Interviewer: The target is a FeoA-like domain-containing protein from Pseudovibrio: MSSGEQPQSGPLHEAPLNHPLRIVRLGRTRMDAVHLRSLGLTENQQLTVLRGNKNQPRVIASGANRVALGVDLARTITVEVA

The starting binder is a nanobody: QVQLVESGGGLVQPGGSLRLSCAASGFTFDDYDMNWYRQVPGQGLEWVTSISDAGFPLYADSVKGRFTVSRDNPKSTVSLQMNSLKPEDTGVYYCMAQDLADPDLKHWGQGTQVTVSS

In silico complex, binder last:
Amino acid sequence: MSSGEQPQSGPLHEAPLNHPLRIVRLGRTRMDAVHLRSLGLTENQQLTVLRGNKNQPRVIASGANRVALGVDLARTITVEVA
Amino acid sequence: QVQLVESGGGLVQPGGSLRLSCAASGFTFDDYDMNWYRQVPGQGLEWVTSISDAGFPLYADSVKGRFTVSRDNPKSTVSLQMNSLKPEDTGVYYCMAQDLADPDLKHWGQGTQVTVSS
């Protein structure tokens, strides 16, 4: 996503820190979605990335909840600006 | 020494275009999110756009579709293409770098003036 285009959505593991984001797609497969829902994540949920780069686990916040997501799982989540 | 130097500001008529550049030195550019903020006369500091270490851009609603942010990691630069400029885009534009491992660590440039006026 470095081509100078204007995408407003993309994978969570690549998202900028400290901006309100909204989950557009939760997981690539049904099993991903089940796993992510067990961590308290749902579609249309607002979240913020607090820490981490594209190759590290992402610490995200949603309300009072904080979740650490590994790169493999974070890449299955599509977010957009909230 | 850490340095961010903005350039490319100037005076332009409404509907015109400008391209801002921010040259970074003194830190590992690849490990930072890059941001543009602006100080609009009579208002506080306003977030304009961000681009992550991976190149994932976000835009404020007021600039979507008109502004495009990009980064060139080998050259340690971030650029802001501003099209269809309006008088309300007038302000001092600042580049800001935020460390992804230590998000409280932020580096700011000195700013570049953009004036949109007939």

Where do they meet?

Designer: Mostly on target loops. With each chain numbered sequentially, the binder's CDR2 covers target E14 to H19, CDR3 reaches target L17 and R51 to N53, and the framework meets target Q6 and Q8. All structures and binding changes here are computed predictions, not observations.

Interviewer: What does L58→N/L100→W do?

Designer: Binder L58 rests against target P16, H19, L21 and V81, while L100 touches target L17 and N53 and hydrogen-bonds to G52, backbone to backbone. The predicted effect is strongly negative. No reliable pose emerges; lost hydrophobic packing or tryptophan's bulk could be responsible.

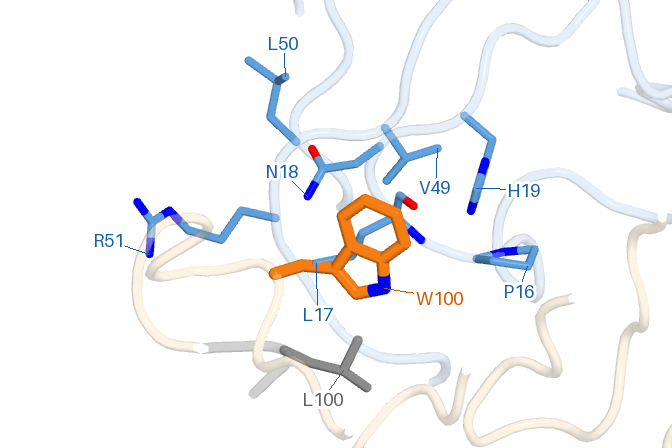
L100→W overlaid on the parent's pose near target L17 and R51, with the old side chain gray, the new orange and target residues blue. These views use one predicted model apiece and draw its polar contacts as dashes; a bond that most other predictions lack is treated as absent in the text.

Interviewer: And G55→L/F56→L?

Designer: G55 grazes target S2, and F56 spreads over target S9, G10, E14, A15, P16 and V79. Computed binding goes down. L55 finds no lasting partner and L56 loses target S9, P16 and V79, suggesting that leucine cannot cover the ring's footprint.

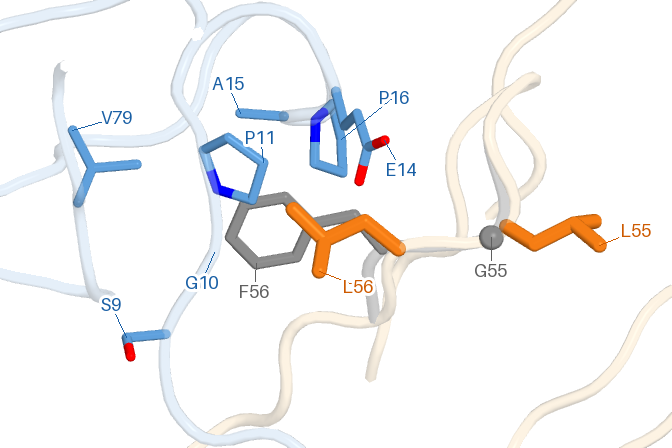
G55→L/F56→L near target S9, E14, P16 and V79.

Interviewer: What about S50→R/F56→K/P57→M/A101→E?

Designer: Besides F56's patch, this involves S50, which touches target P16 and hydrogen-bonds to H19; P57, against target P7; and A101, whose backbone bonds to target R51. There is a large predicted loss. Placement becomes uncertain, perhaps because charges enter closely packed positions.

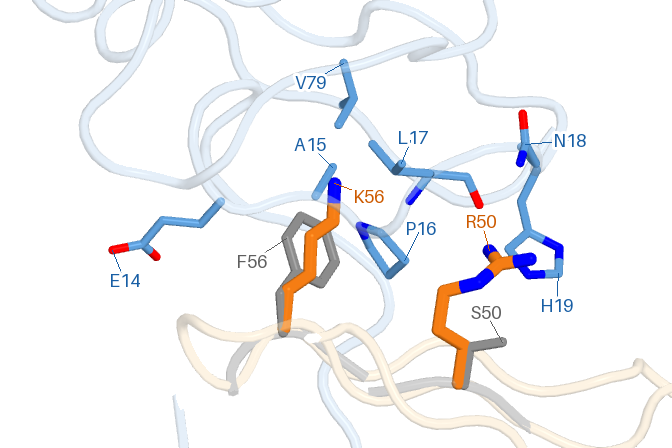
S50→R/F56→K overlaid on the parent's pose near target P16 and H19.

Interviewer: How does P57→Q/L58→Y/Q98→Y/L100→Y fare?

Designer: Q98 hydrogen-bonds to target N18, and the other three sit on target P7, the P16 patch and L17, respectively. The design is far less likely to bind, by the model. It has no dependable pose, and three tyrosines may crowd the interface.

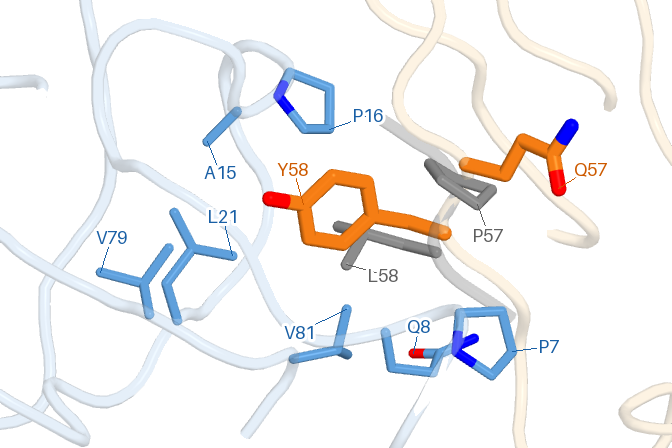
P57→Q/L58→Y near target P7, P16 and L21.

Interviewer: And S50→H/Y59→F?

Designer: S50 bonds to target H19, and Y59 lies against target Q6. The pair is predicted to be very harmful. No clear complex forms; histidine may be too large for serine's place, though neither mutation is isolated.

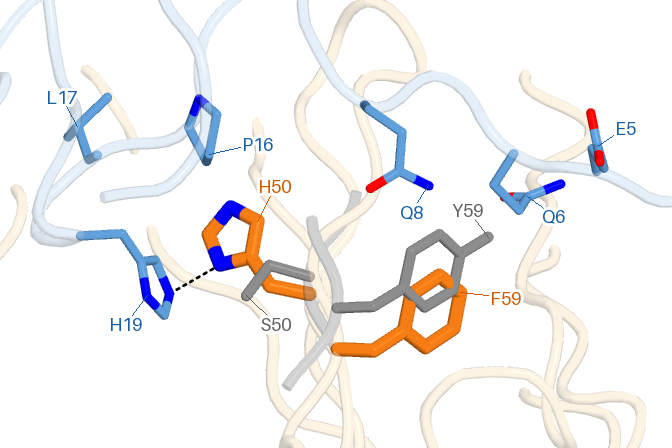
S50→H/Y59→F near target Q6, P16 and H19.

Interviewer: What happens with F56→L/D99→V?

Designer: F56 covers the patch around target A15, whereas D99 only brushes target L17. The predicted effect is negative. L56 again covers less, V99 has no stable contact, and backbone bonds to target Q6 and G52 disappear. The recurring shrinkage suggests the ring matters.

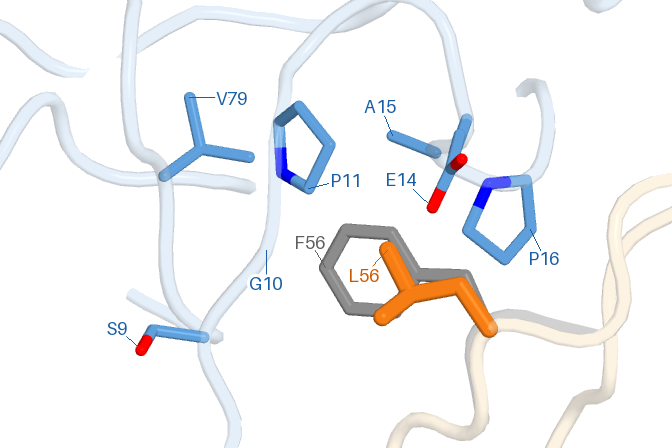
F56→L near target G10, E14 and A15.

Interviewer: And D33→I/G55→Y/P57→V/Y59→F?

Designer: D33, in CDR1, touches target P16 and bonds to the L17 backbone; the others lie by target S2, P7 and Q6. Computed binding goes down sharply. The pose is unresolved, and isoleucine's inability to make that side-chain bond is one possible cause.

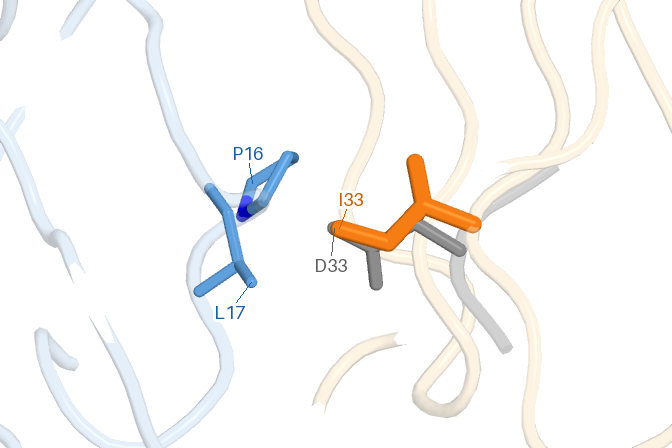
D33→I near target P16 and L17.

Interviewer: What does L58→K do alone?

Designer: L58 occupies the largely nonpolar patch around target P16 and L21. This brings a large predicted loss. The model cannot place the binder reliably, probably because burying lysine's charge there is costly.

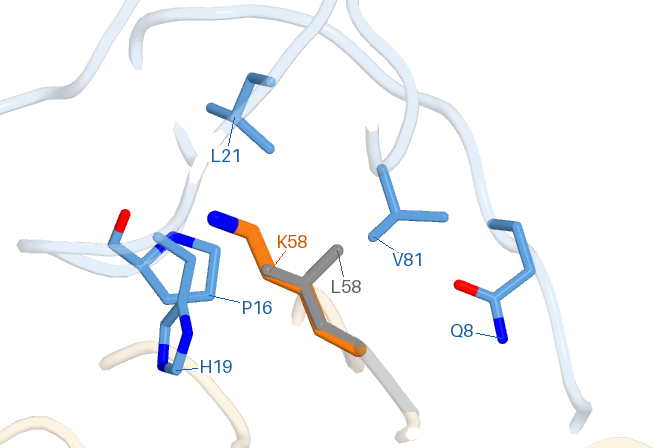
L58→K overlaid on the parent's pose near target P16, H19, L21 and V81.

Interviewer: How about D33→N/L100→T?

Designer: D33 bonds to the target's L17 backbone, and L100 lies against target L17 and N53. Computed binding goes up, making this the parent. N33 keeps its bond but leaves target P16. T100 retains leucine's contacts and adds a hydrogen bond to target N53, a plausible contributor, although the mutations come together.

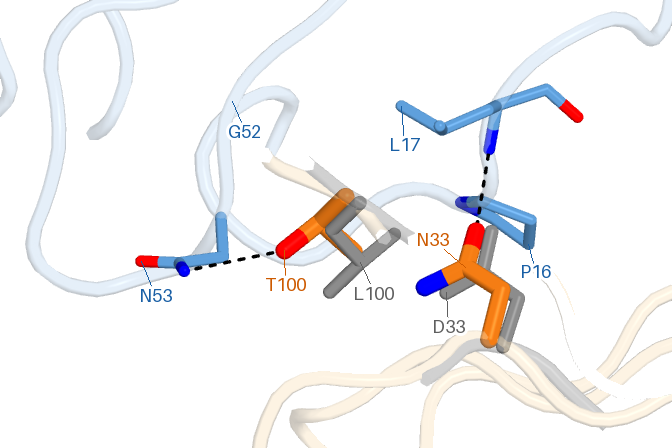
D33→N/L100→T near target L17, G52 and N53.

Interviewer: And L58→N/T100→L/D102→E/P103→F?

Designer: L58 covers target L21, T100 bonds to target N53, D102 skims target R51, and P103 touches target L17 and R51. The predicted effect is strongly negative. With no trustworthy pose, I can only suspect the loss of leucine's packing and threonine's hydroxyl.

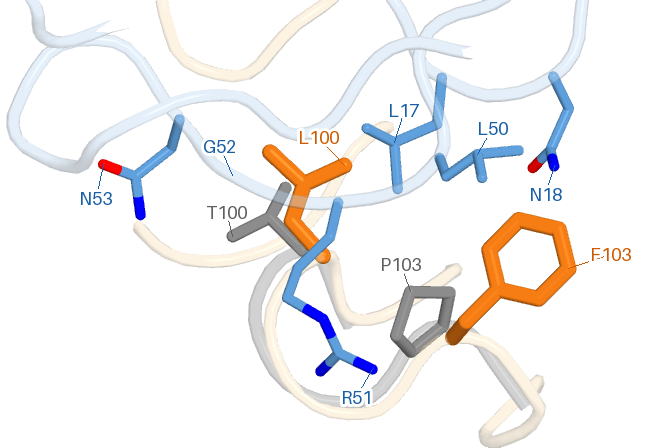
T100→L/P103→F overlaid on the parent's pose near target L17, R51 and N53.

Interviewer: What about L58→F?

Designer: L58 contacts target P16, H19, L21 and V81. By the model, this design is much less likely to bind. It lacks a convincing pose, suggesting that the patch selects for shape as well as hydrophobicity.

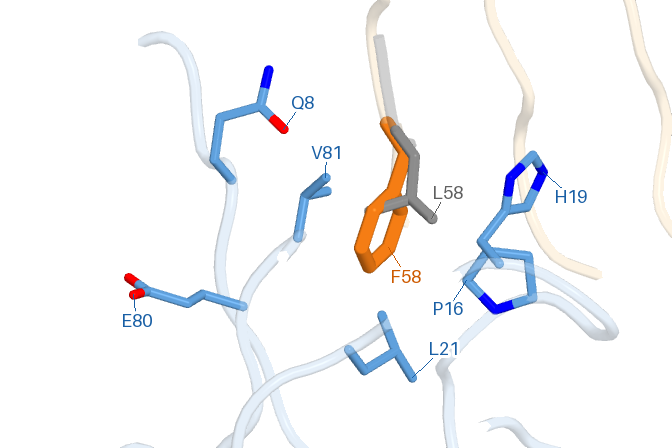
L58→F near target P16, H19, L21 and V81.

Interviewer: And S50→T/L58→F?

Designer: Both original residues contact target H19. The predicted loss is large. T50 keeps its hydrogen bond and presses against target P16 and H19, but F58 lacks the H19 contact and binder F56 loses target V79. The added bulk may disturb neighboring packing.

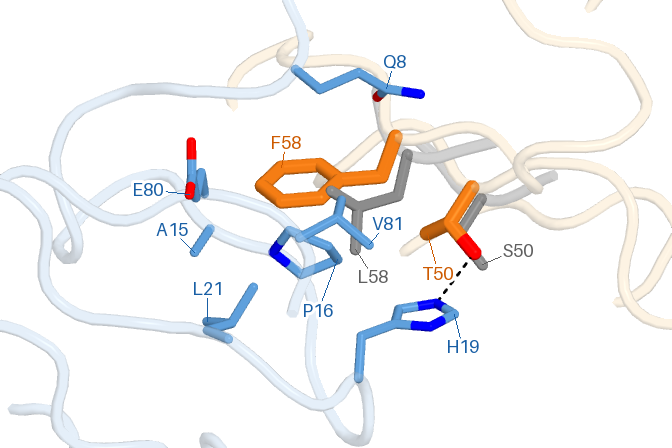
S50→T/L58→F near target P16, H19 and L21.

Interviewer: What comes of N33→R/N35→Y/S50→N/F56→S?

Designer: N33 bonds to target L17, N35 grazes target H19, S50 bonds to that histidine, and F56 covers its broad patch. The combination is predicted to be very harmful. No pose is dependable; losing the ring while enlarging the other side chains may spoil the fit.

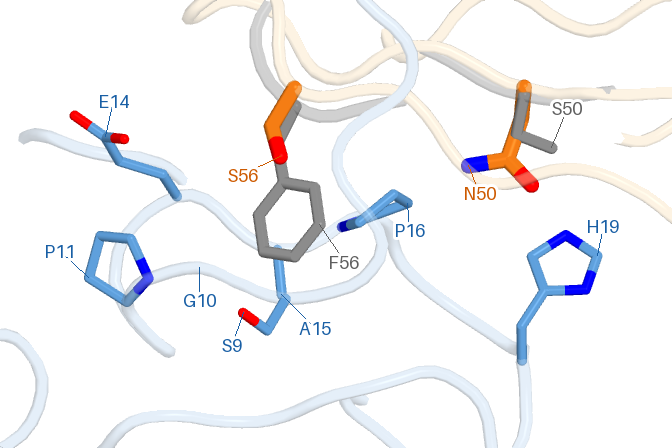
S50→N/F56→S overlaid on the parent's pose near target E14, P16 and H19.

Interviewer: And A54→S/P57→I/Y59→F/T100→Y?

Designer: A54 touches target E14 and K54, P57 and Y59 meet target P7 and Q6, and T100 bonds to target N53. Computed binding goes far down. The arrangement is uncertain, though tyrosine may not fit where threonine does.

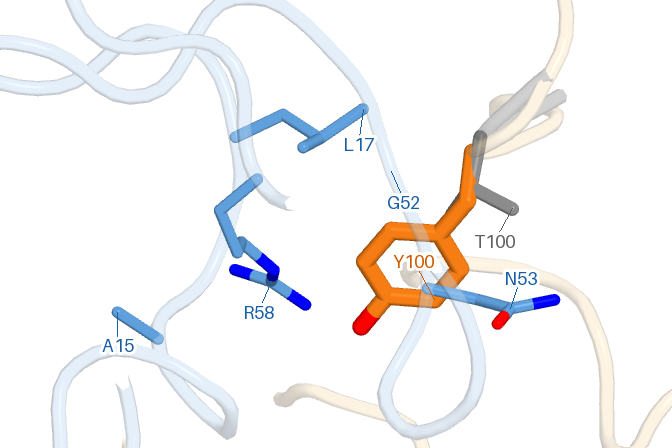
T100→Y near target L17, G52 and N53.

Interviewer: What does T100→R do?

Designer: T100 touches target L17 and bonds to target G52 and N53. The predicted effect is strongly negative. R100 gains bonds to the target's A15 and G52 backbones, but loses the N53 bond and approaches target R58. Binder D53 and A54 also lose contacts with target K54. Charge repulsion and displacement probably outweigh the new bonds.

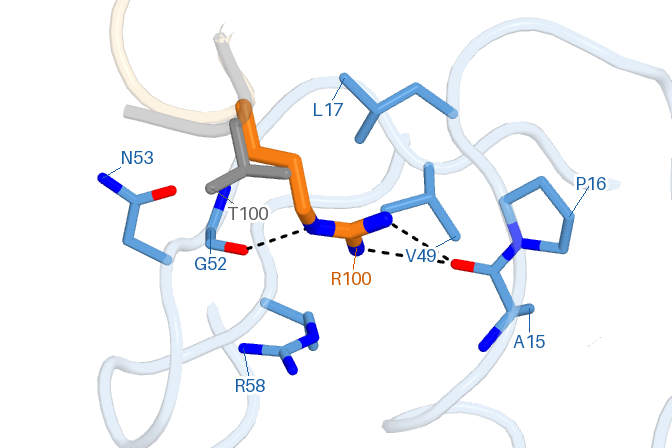
T100→R near target A15, G52, N53 and R58.

Interviewer: And A101→L?

Designer: A101 bonds through its backbone to target R51. The mutation is predicted to be helpful and joins the parent. L101 keeps that bond and reaches target G52 and Q56, so the longer side chain probably covers surface that alanine leaves open.

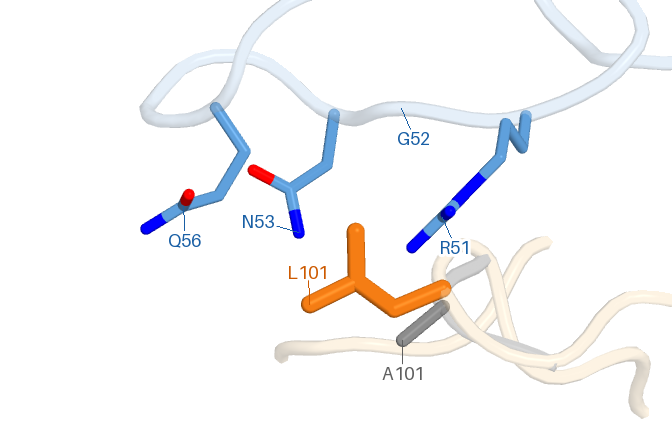
A101→L near target R51, G52 and Q56.

Interviewer: How does S52→T/F56→L fare?

Designer: Binder S52 bonds to the target's E14 backbone and, like F56, touches target P16. There is a large predicted loss. No settled pose appears; threonine's extra methyl may compound the loss of the ring.

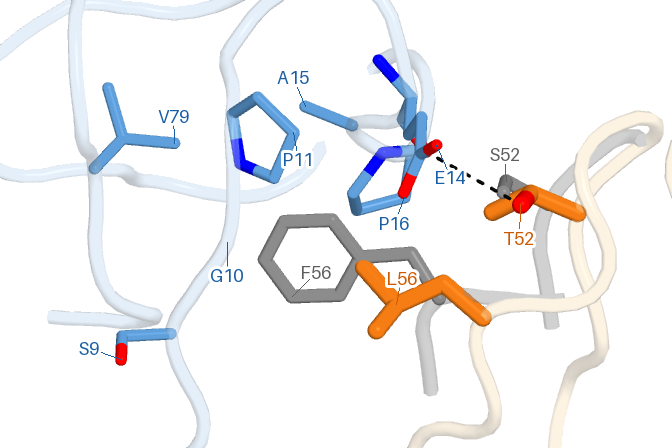
S52→T/F56→L near target E14, A15 and P16.

Interviewer: What about T100→N?

Designer: T100's side chain hydrogen-bonds to target N53. Computed binding goes down steeply. N100 keeps the packing and backbone bond but loses that interaction, suggesting that polarity needs suitable geometry. The starting leucine also lacks that bond, so contacts may not fully explain the size of the drop.

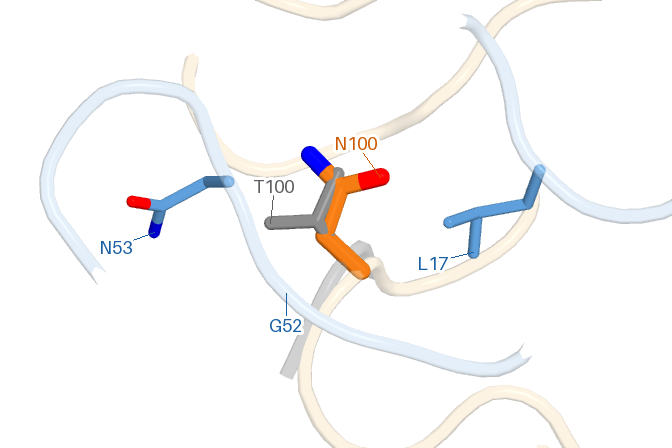
T100→N near target L17, G52 and N53.

Interviewer: And N33→D/P57→A/Y59→L/L105→I?

Designer: N33 bonds to target L17, P57 now only brushes target S2 and Q6, Y59 touches target Q6, and L105 has no lasting contact. The predicted effect is positive, and this becomes the parent. D33 regains target P16, A57 and L59 rest on target Q6, and L59's backbone bonds to target Q8. Binder V69 gains a backbone bond to target Q6 as T68 loses its bond, while I105 stays unengaged. The target's N-terminal stretch may fit better, but no single mutation can take credit.

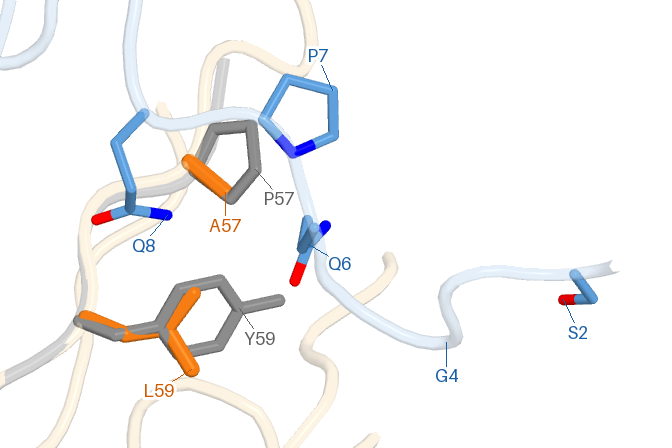
P57→A/Y59→L near target Q6, P7 and Q8.

Interviewer: Which design is best overall?

Designer: That one, with a confidently modelled interface and a large predicted gain over the start. Position 33 is aspartate again, leaving P57→A/Y59→L/L100→T/A101→L/L105→I: QVQLVESGGGLVQPGGSLRLSCAASGFTFDDYDMNWYRQVPGQGLEWVTSISDAGFALLADSVKGRFTVSRDNPKSTVSLQMNSLKPEDTGVYYCMAQDTLDPDIKHWGQGTQVTVSS

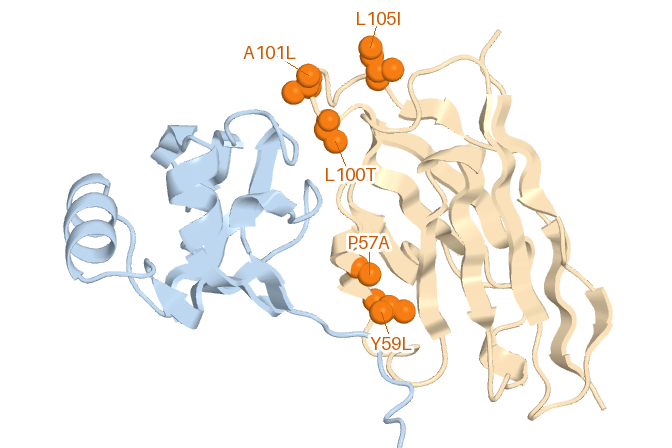
The final complex, with the target pale blue, the binder pale orange and side chains that differ from the start as orange spheres.

Interviewer: So what does this target want from a binder?

Designer: The predictions favor a closely fitted hydrophobic center around target P16, with a broad phenylalanine ring at binder position 56 and leucine at 58. Around it they favor compact hydrogen-bonding residues: serines at 50 and 52 for target H19 and E14, and aspartate or asparagine at 33 for the target's L17 backbone.

In CDR3, they favor threonine at 100 to bond with target N53, and leucine at 101 to cover target G52 and Q56. Alanine at 57 and leucine at 59 appear to suit target Q6 and Q8, though that evidence comes from a combined design.

For predicted binding, avoid shrinking the ring at 56, putting lysine or an aromatic ring at 58, or replacing threonine 100 with asparagine or with arginine, whose charge approaches target R58. Larger residues at 50 and 52 also look risky, although they appear only alongside other mutations.